# A nanobody interface with ribosomal protein uS8

The starting design was a nanobody (VHH) that sat against small ribosomal subunit protein uS8, from the Patescibacteria group, using its three CDRs and its framework.

Target sequence: MSLSDPLGDMIARIKNGYMARKIDVEIPYSGVKEALALVLKRYKYVGEVATNESKRKFTIKLLYNQSKPAITEISRISKPGLRQYAGIRDLGKFQSGLGFLILSTPKGIKTHIEAKKEKVGGELICRIW

Starting nanobody: QVQLVESGGGLVQAGGSLRLSCAASGFTSRIPGMAWYRQAPGKEREWVAAIILAPGIKRYADSVKGRFTISRDNAKNTVYLQMNSLKPEDTAVYYCNVKAKVGPNKYKDYWGQGTQVTVSA

Backbone model:
Amino acid sequence: MSLSDPLGDMIARIKNGYMARKIDVEIPYSGVKEALALVLKRYKYVGEVATNESKRKFTIKLLYNQSKPAITEISRISKPGLRQYAGIRDLGKFQSGLGFLILSTPKGIKTHIEAKKEKVGGELICRIW
Amino acid sequence: QVQLVESGGGLVQAGGSLRLSCAASGFTSRIPGMAWYRQAPGKEREWVAAIILAPGIKRYADSVKGRFTISRDNAKNTVYLQMNSLKPEDTAVYYCNVKAKVGPNKYKDYWGQGTQVTVSA
Repeated sequence: MSLSDPLGDMIARIKNGYMARKIDVEIPYSGVKEALALVLKRYKYVGEVATNESKRKFTIKLLYNQSKPAITEISRISKPGLRQYAGIRDLGKFQSGLGFLILSTPKGIKTHIEAKKEKVGGELICRIW
Repeated sequence: QVQLVESGGGLVQAGGSLRLSCAASGFTSRIPGMAWYRQAPGKEREWVAAIILAPGIKRYADSVKGRFTISRDNAKNTVYLQMNSLKPEDTAVYYCNVKAKVGPNKYKDYWGQGTQVTVSA
């Protein structure tokens, strides 16, 4: 089994979980995946993030408001076959509209707004709204 | 034709209030949500607030949280930005933004012409 895009796999599991109206989804653990989940929780796109003590998996509670998923759209930007980056100067030009671009930066997983404030660029993970 | 019209801007003293509105028309598909941005002179455009119209999820930038409230008219494609406790730092041109579906899993961003908000000391 080759998992060439672990963040893409996580995004797909969350997206599929919402489409199936699940209460939660299980994600194979990694530090970067947990960091992404915590950003999603901070912006109320998902609920509680629970990591078991063995750190093999973690669970993300999905949120629904009036029976509607808290995430309207989430899509992968940078892929193993086509990496996409944004420098500090690029961050001010992003027009994500209803939500955020999420980046992997030297200071951690950040929204484009947080990354601009902290003056870091990075790899574009996904857009979400 | 697709149209976004902002209104409600003006000159107000610090501590005052303004209510902006954004009316969307000419869209052939349901609009999933609307957002507000602002641009001060010499600064880049920054996100202020957004609402996902069904189910009405609201999000705010940290700089305006607790002072600004986004809301909608359920009968129309119109959203409002109630701006309270205004500060000179809130001076900017305010733009509304809509994502509209233009194909399978494809959305386009539309922008209004903006409305000026000026907060005097």

The structures were computed, and every effect on binding came from a model's assessment of the interface, not from measurement. Numbering is sequential along each chain rather than by an antibody scheme, and residues are the nanobody's unless assigned to the target.

A target loop bearing G97 and L98 lay against the nanobody's A35, Y37, A50, I52 and K99, while P32, K99 and Y107 gathered around target W129. In CDR2, A54 and P55 leaned on target K68, and I57 met target N65 and A70. This design was the first reference. Each mutant was made from the current reference and replaced it only if it ranked better.

## The CDR2 turn and CDR3

The mutant P55F+Y107P+D109L ranked worse than the reference. P55 had rested on target N65 and K68, and Y107 on target E73 and W129, whereas D109 had only grazed the target. The mutant could not be placed with confidence, so its contacts were unknown. Losing the ring at 107 or the rigid proline at 55 may have mattered, but the swaps were not separated.

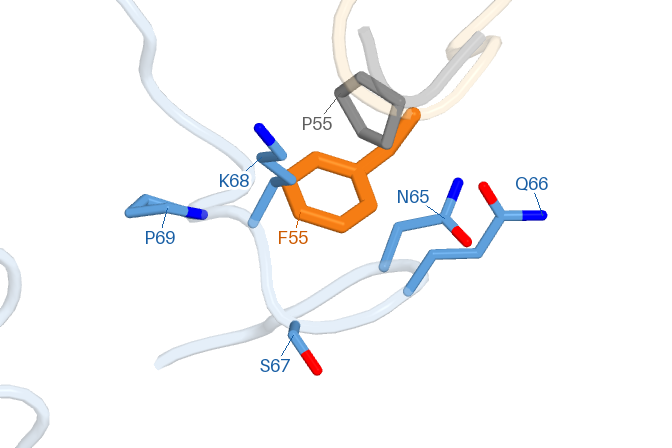
P55F laid onto the earlier pose near target N65 and K68, with the old side chain gray, the new one orange and target residues blue. The close-ups each come from a single predicted structure, whose polar contacts are dashed; the text goes by what most predictions agree on, which may be fewer bonds.

Predicted affinity was higher for A54G+G56N+P104R, which became the reference. The pose shifted, and where A54 had touched target K68, the backbone of G54 hydrogen-bonded to target N65. N56 only brushed that residue, and position 104 still had no steady contact. Elsewhere, R30 gained a hydrogen bond to the backbone of target P69, and P32 reached target T72. Glycine may have let the turn approach more closely, although this mutant did not isolate it.

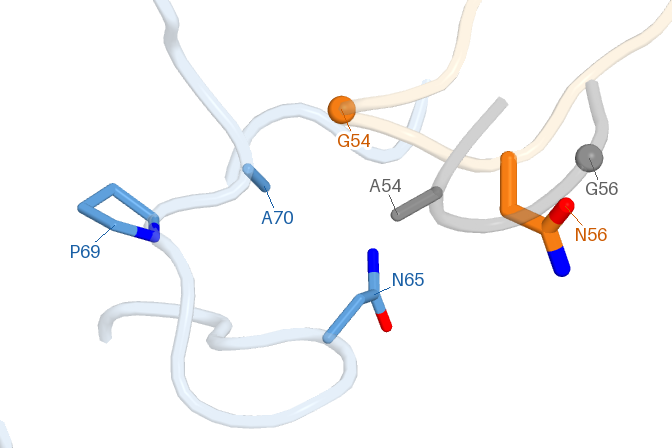
A54G+G56N near target N65, P69 and A70, with the old binder laid onto the new pose.

## Around target W129 and L98

R30V+N97L+Y107L was predicted to be deleterious. R30 had lain along target K68 and bonded to the backbone of target P69, but the short, nonpolar V30 just skimmed target T72. L97 gained packing on target L98, and L107 still met target E73 and W129. The added contact perhaps failed to repay the loss of arginine's reach or of the aromatic ring.

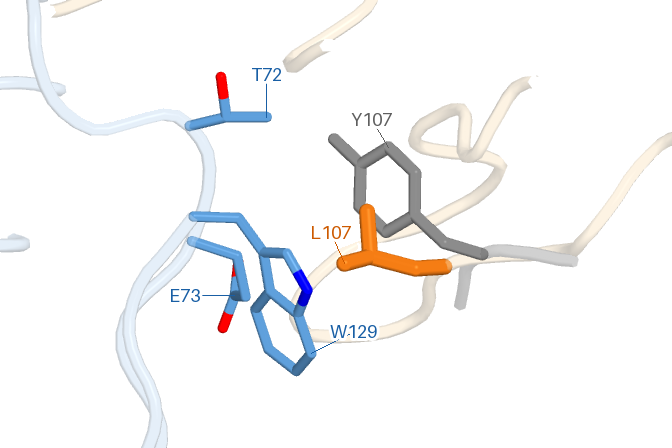
Y107L beside target T72, E73 and W129.

On its own, A50G was expected to reduce affinity. A50 had lightly touched target G97 and L98, and glycine kept only the first of these. Farther off, A35 came away from target L98 and R30 lost its bond to target P69, suggesting that even a methyl group helped to seat the nanobody.

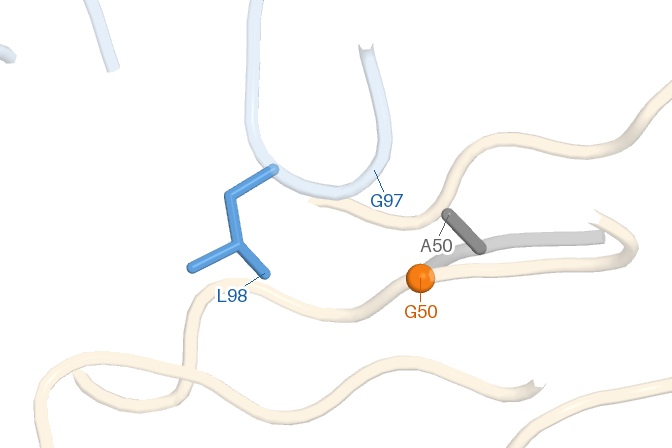
A50G beside target G97 and L98.

## CDR1 and CDR2 along the target surface

With P55A+I57L+D109N, predicted affinity was lower. P55 had covered target K44 and Y45; alanine kept the latter and added a backbone hydrogen bond with target A70. Position 57 exchanged target K44 for Y43 while staying on target F100, and 109 remained out of contact. I52 lost its hold on target L98. Lost packing or a looser turn could have outweighed the gains, but no single swap could be blamed.

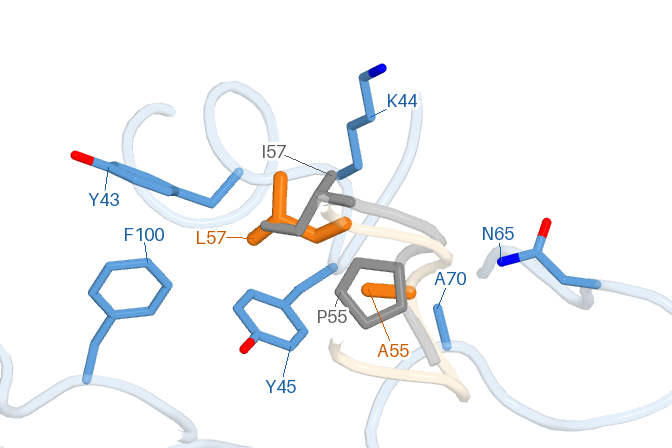
P55A+I57L among target Y43, K44, Y45, A70 and F100.

The single swap P32L ranked worse. Proline had touched both target T72 and W129, whereas leucine touched only the tryptophan. The pose shifted, adding framework contacts but breaking the hydrogen bonds from R30 to target P69 and from G54 to target N65. Leucine's shape apparently fitted the reference pose poorly.

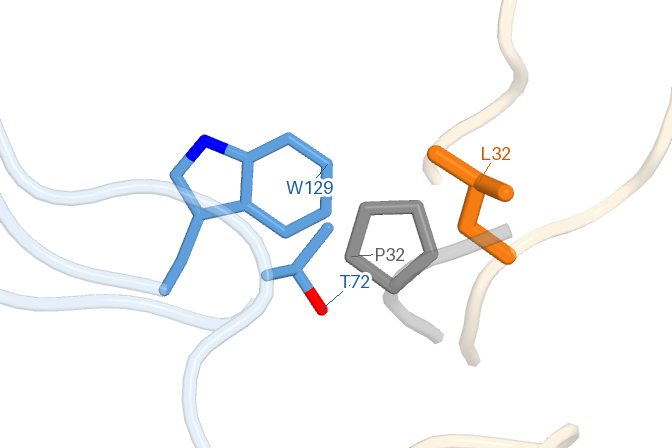
P32L beside target T72 and W129.

S29F+G54S+K58T was predicted to diminish binding sharply. Positions 29 and 58 had no steady target contact before or after. S54 gave up the backbone bond to target N65 and instead packed against and hydrogen-bonded to target K68, while R30 again let go of target P69. Position 54 was therefore the likeliest cause, though not a proven one.

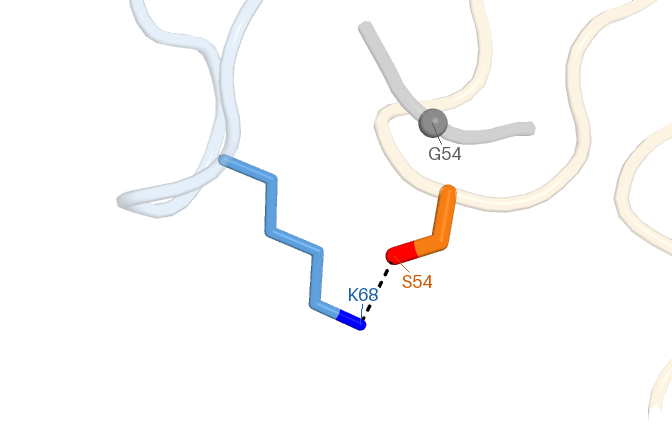
G54S near target K68, with the old binder laid onto the new pose.

P32I+I57L+Y107F was predicted to boost binding, and it became the reference. Unlike leucine, I32 kept both target T72 and W129, perhaps because isoleucine branches closer to the backbone. L57 moved from target K44 to Y43 and retained target F100. F107 met target E73 and W129 as tyrosine had. In addition, R30 packed against and hydrogen-bonded to target T72, and K101 formed a salt bridge with target E73. The gain belonged to the combination, since I57L had also appeared in a mutant that ranked worse.

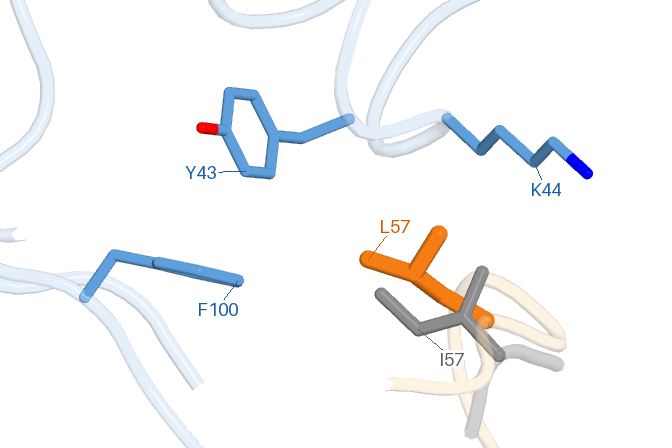
I57L among target Y43, K44 and F100.

Predicted affinity was far lower for R30Y+G33L+G54H, and no reliable pose emerged. The swaps removed the arginine that had bonded to target P69 and T72, and put bulky side chains in place of glycines beside target L98 and N65. Crowding and lost hydrogen bonds were both plausible causes.

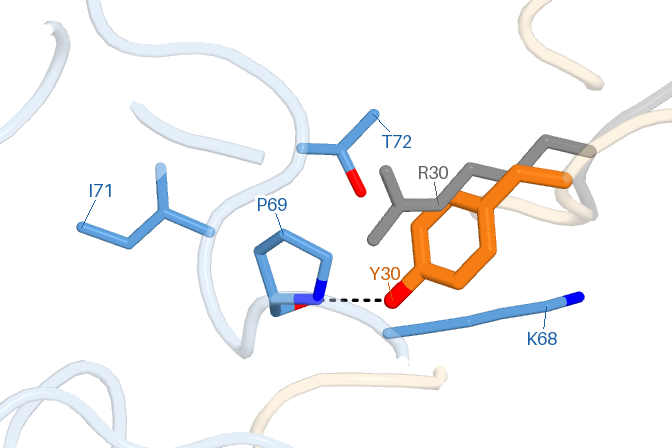
R30Y near target K68, P69, I71 and T72.

I51L+G54E+K99A ranked far worse. I51 had been marginal to the interface, but G54 had bonded to target N65 and K99 had lain against target L98 and W129. Alanine lacks the long hydrocarbon stem with which lysine can cover such residues, and glutamate added bulk and charge to the turn. With the mutant's placement uncertain, neither explanation could be checked.

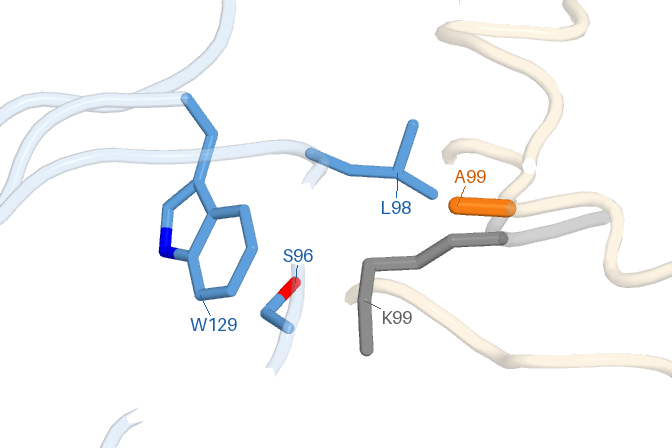
K99A laid onto the earlier pose near target S96, L98 and W129.

G54T alone was predicted to be strongly deleterious. Threonine rested on target K68, as alanine and serine had, and the backbone bond to target N65 disappeared. In the shifted pose Y37 gained contacts with target Q95 and G97, but R30 lost its bonds to target P69 and T72. This mutant isolated position 54 and supported the inference that the reference pose needed glycine's small size or backbone freedom.

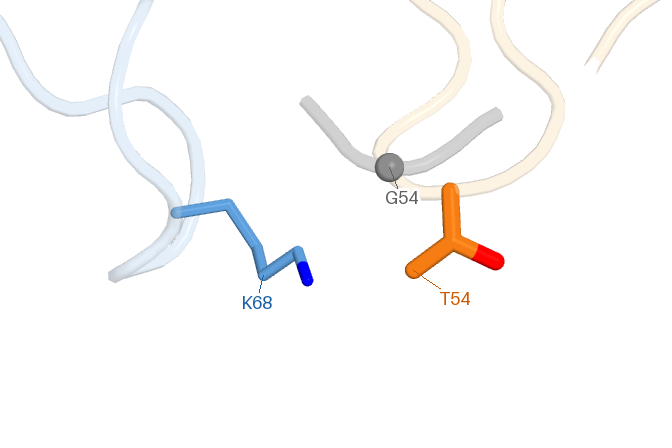
G54T near target K68, with the old binder laid onto the new pose.

## The hydrophobic surface at target L98 and F100

A35M was expected to reduce affinity. Alanine had already sat against target L98, and methionine added target G97. However, R30 lost its hydrogen bond to target T72 and lay close to the like charge of target K68. The longer side chain may have disturbed the fit elsewhere, despite making more local contact.

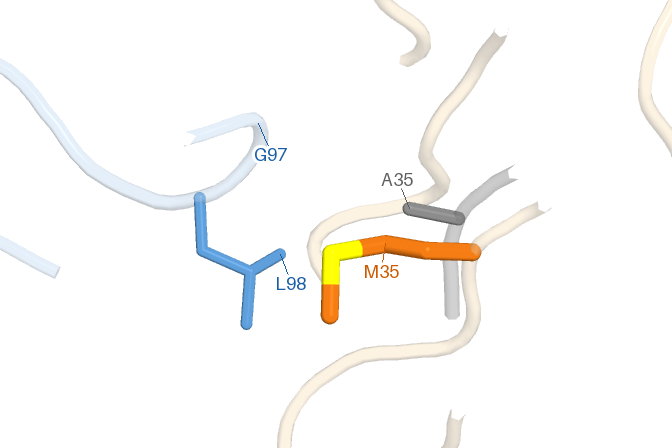
A35M beside target G97 and L98.

For A50L+P55N+L57N, predicted affinity was much lower. P55 had rested on target K44 and Y45, and L57 on target Y43 and F100. Polar asparagines probably suited this largely aromatic patch poorly, and L50 may have crowded target G97 and L98. There was no dependable pose to distinguish these possibilities.

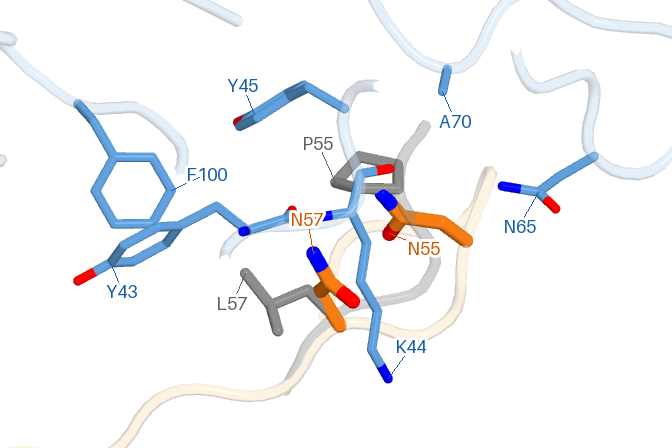
P55N+L57N laid onto the earlier pose near target Y43, K44, Y45 and F100.

The reversion L57I ranked far worse. Position 57 left target Y43 and F100 for target N65 and A70, its partners in the starting design. As the pose shifted, R30 lost its bonds to target P69 and T72. The two side chains are isomers, so shape probably mattered more than hydrophobicity. Isoleucine had reached target F100 in an earlier reference, however, which suggested that the preference depended on the surrounding sequence.

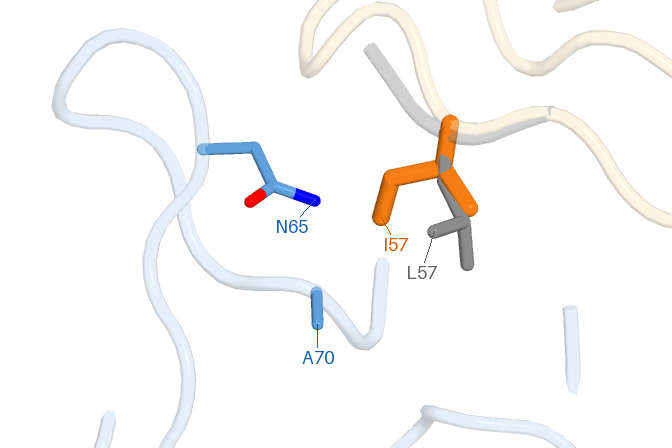
L57I near target N65 and A70, with the old binder laid onto the new pose.

L57F+N105G+F107Y was predicted to diminish binding. F57 also moved to target N65 and A70 in a shifted pose, and R30 lost the same bonds. G105 gave up slight contacts with target E73 and S75, while Y107 kept its packing and added a hydrogen bond to target E73. The resemblance to L57I pointed toward position 57 without isolating it.

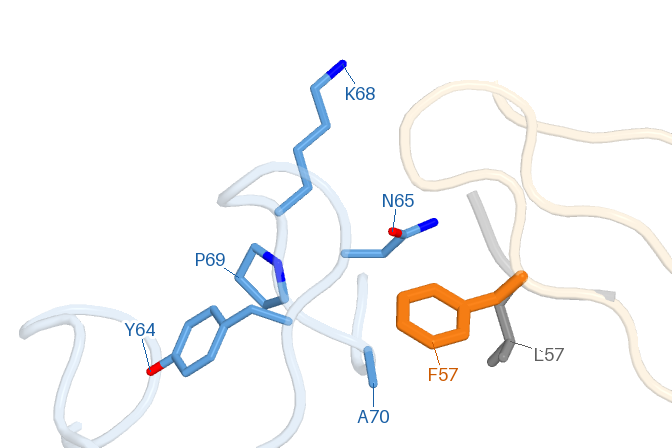
L57F near target Y64, N65 and A70, with the old binder laid onto the new pose.

M34I was expected to enhance affinity and was carried forward. Both methionine and isoleucine only grazed target L98. K99 lost its packing on that residue, and K65 no longer lay near the like charge of target K117. These contacts did not clearly explain the gain. Position 34 usually points into a nanobody's core, so an effect on the support of CDR1 was possible.

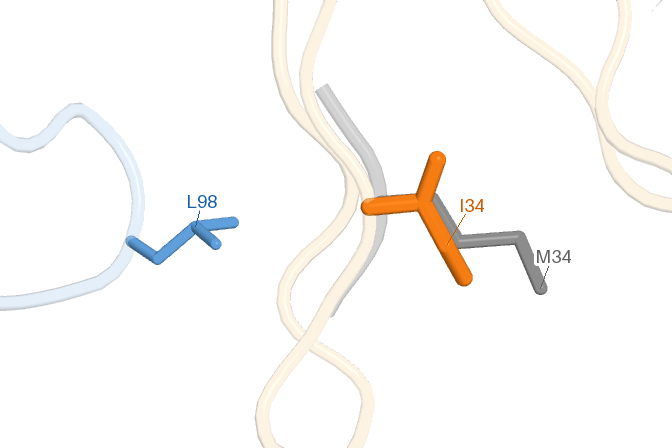
M34I beside target L98.

## The whole interface

The best design overall was the M34I mutant, which ranked far better than the start and had a confidently predicted interface. It carried P32I+M34I+A54G+G56N+I57L+P104R+Y107F.

Final nanobody: QVQLVESGGGLVQAGGSLRLSCAASGFTSRIIGIAWYRQAPGKEREWVAAIILGPNLKRYADSVKGRFTISRDNAKNTVYLQMNSLKPEDTAVYYCNVKAKVGRNKFKDYWGQGTQVTVSA

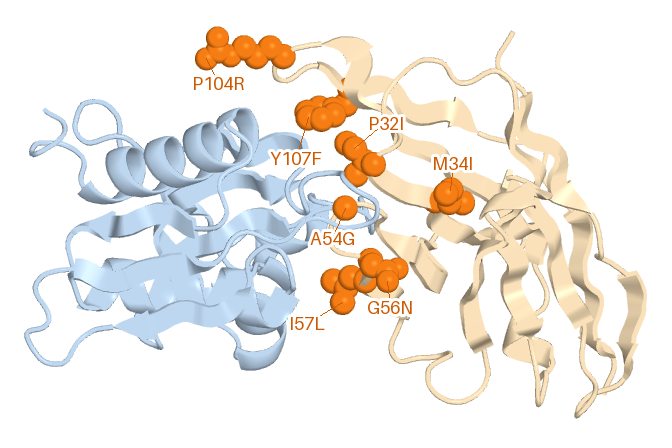
The final complex, with the target pale blue, the nanobody pale orange and side chains that differ from the start as orange spheres.

In CDR2, the predictions favored glycine at 54, with its backbone bonded to target N65, and leucine at 57, which finally lay on target K44 and F100. Single swaps at either position carried large predicted costs. P55 covered target K44 and Y45, although it was only ever replaced alongside other swaps.

Around target G97 and L98, the predictions favored alanine at 35 and 50, with W47 and I52 supplying larger nonpolar surfaces and isoleucine preferred to methionine at 34. Y37 and R59 bonded to that target loop's backbone. Target W129 was covered by a branched I32, an aromatic F107 and the long K99. Polar side chains served the adjoining strand, with R30 against target T72, K101 paired with target E73 and N105 bonded to target S75.

The predictions argued against a side chain at 54, extra bulk at 35, glycine at 50, leucine at 32 and isoleucine at 57 in the final setting. Less directly, they disfavored polar residues at 55 and 57, bulk at 50, and the loss of R30 or the ring at 107. Above all, they favored side chains that kept CDR1 and CDR2 seated together over those that added a contact while displacing these loops.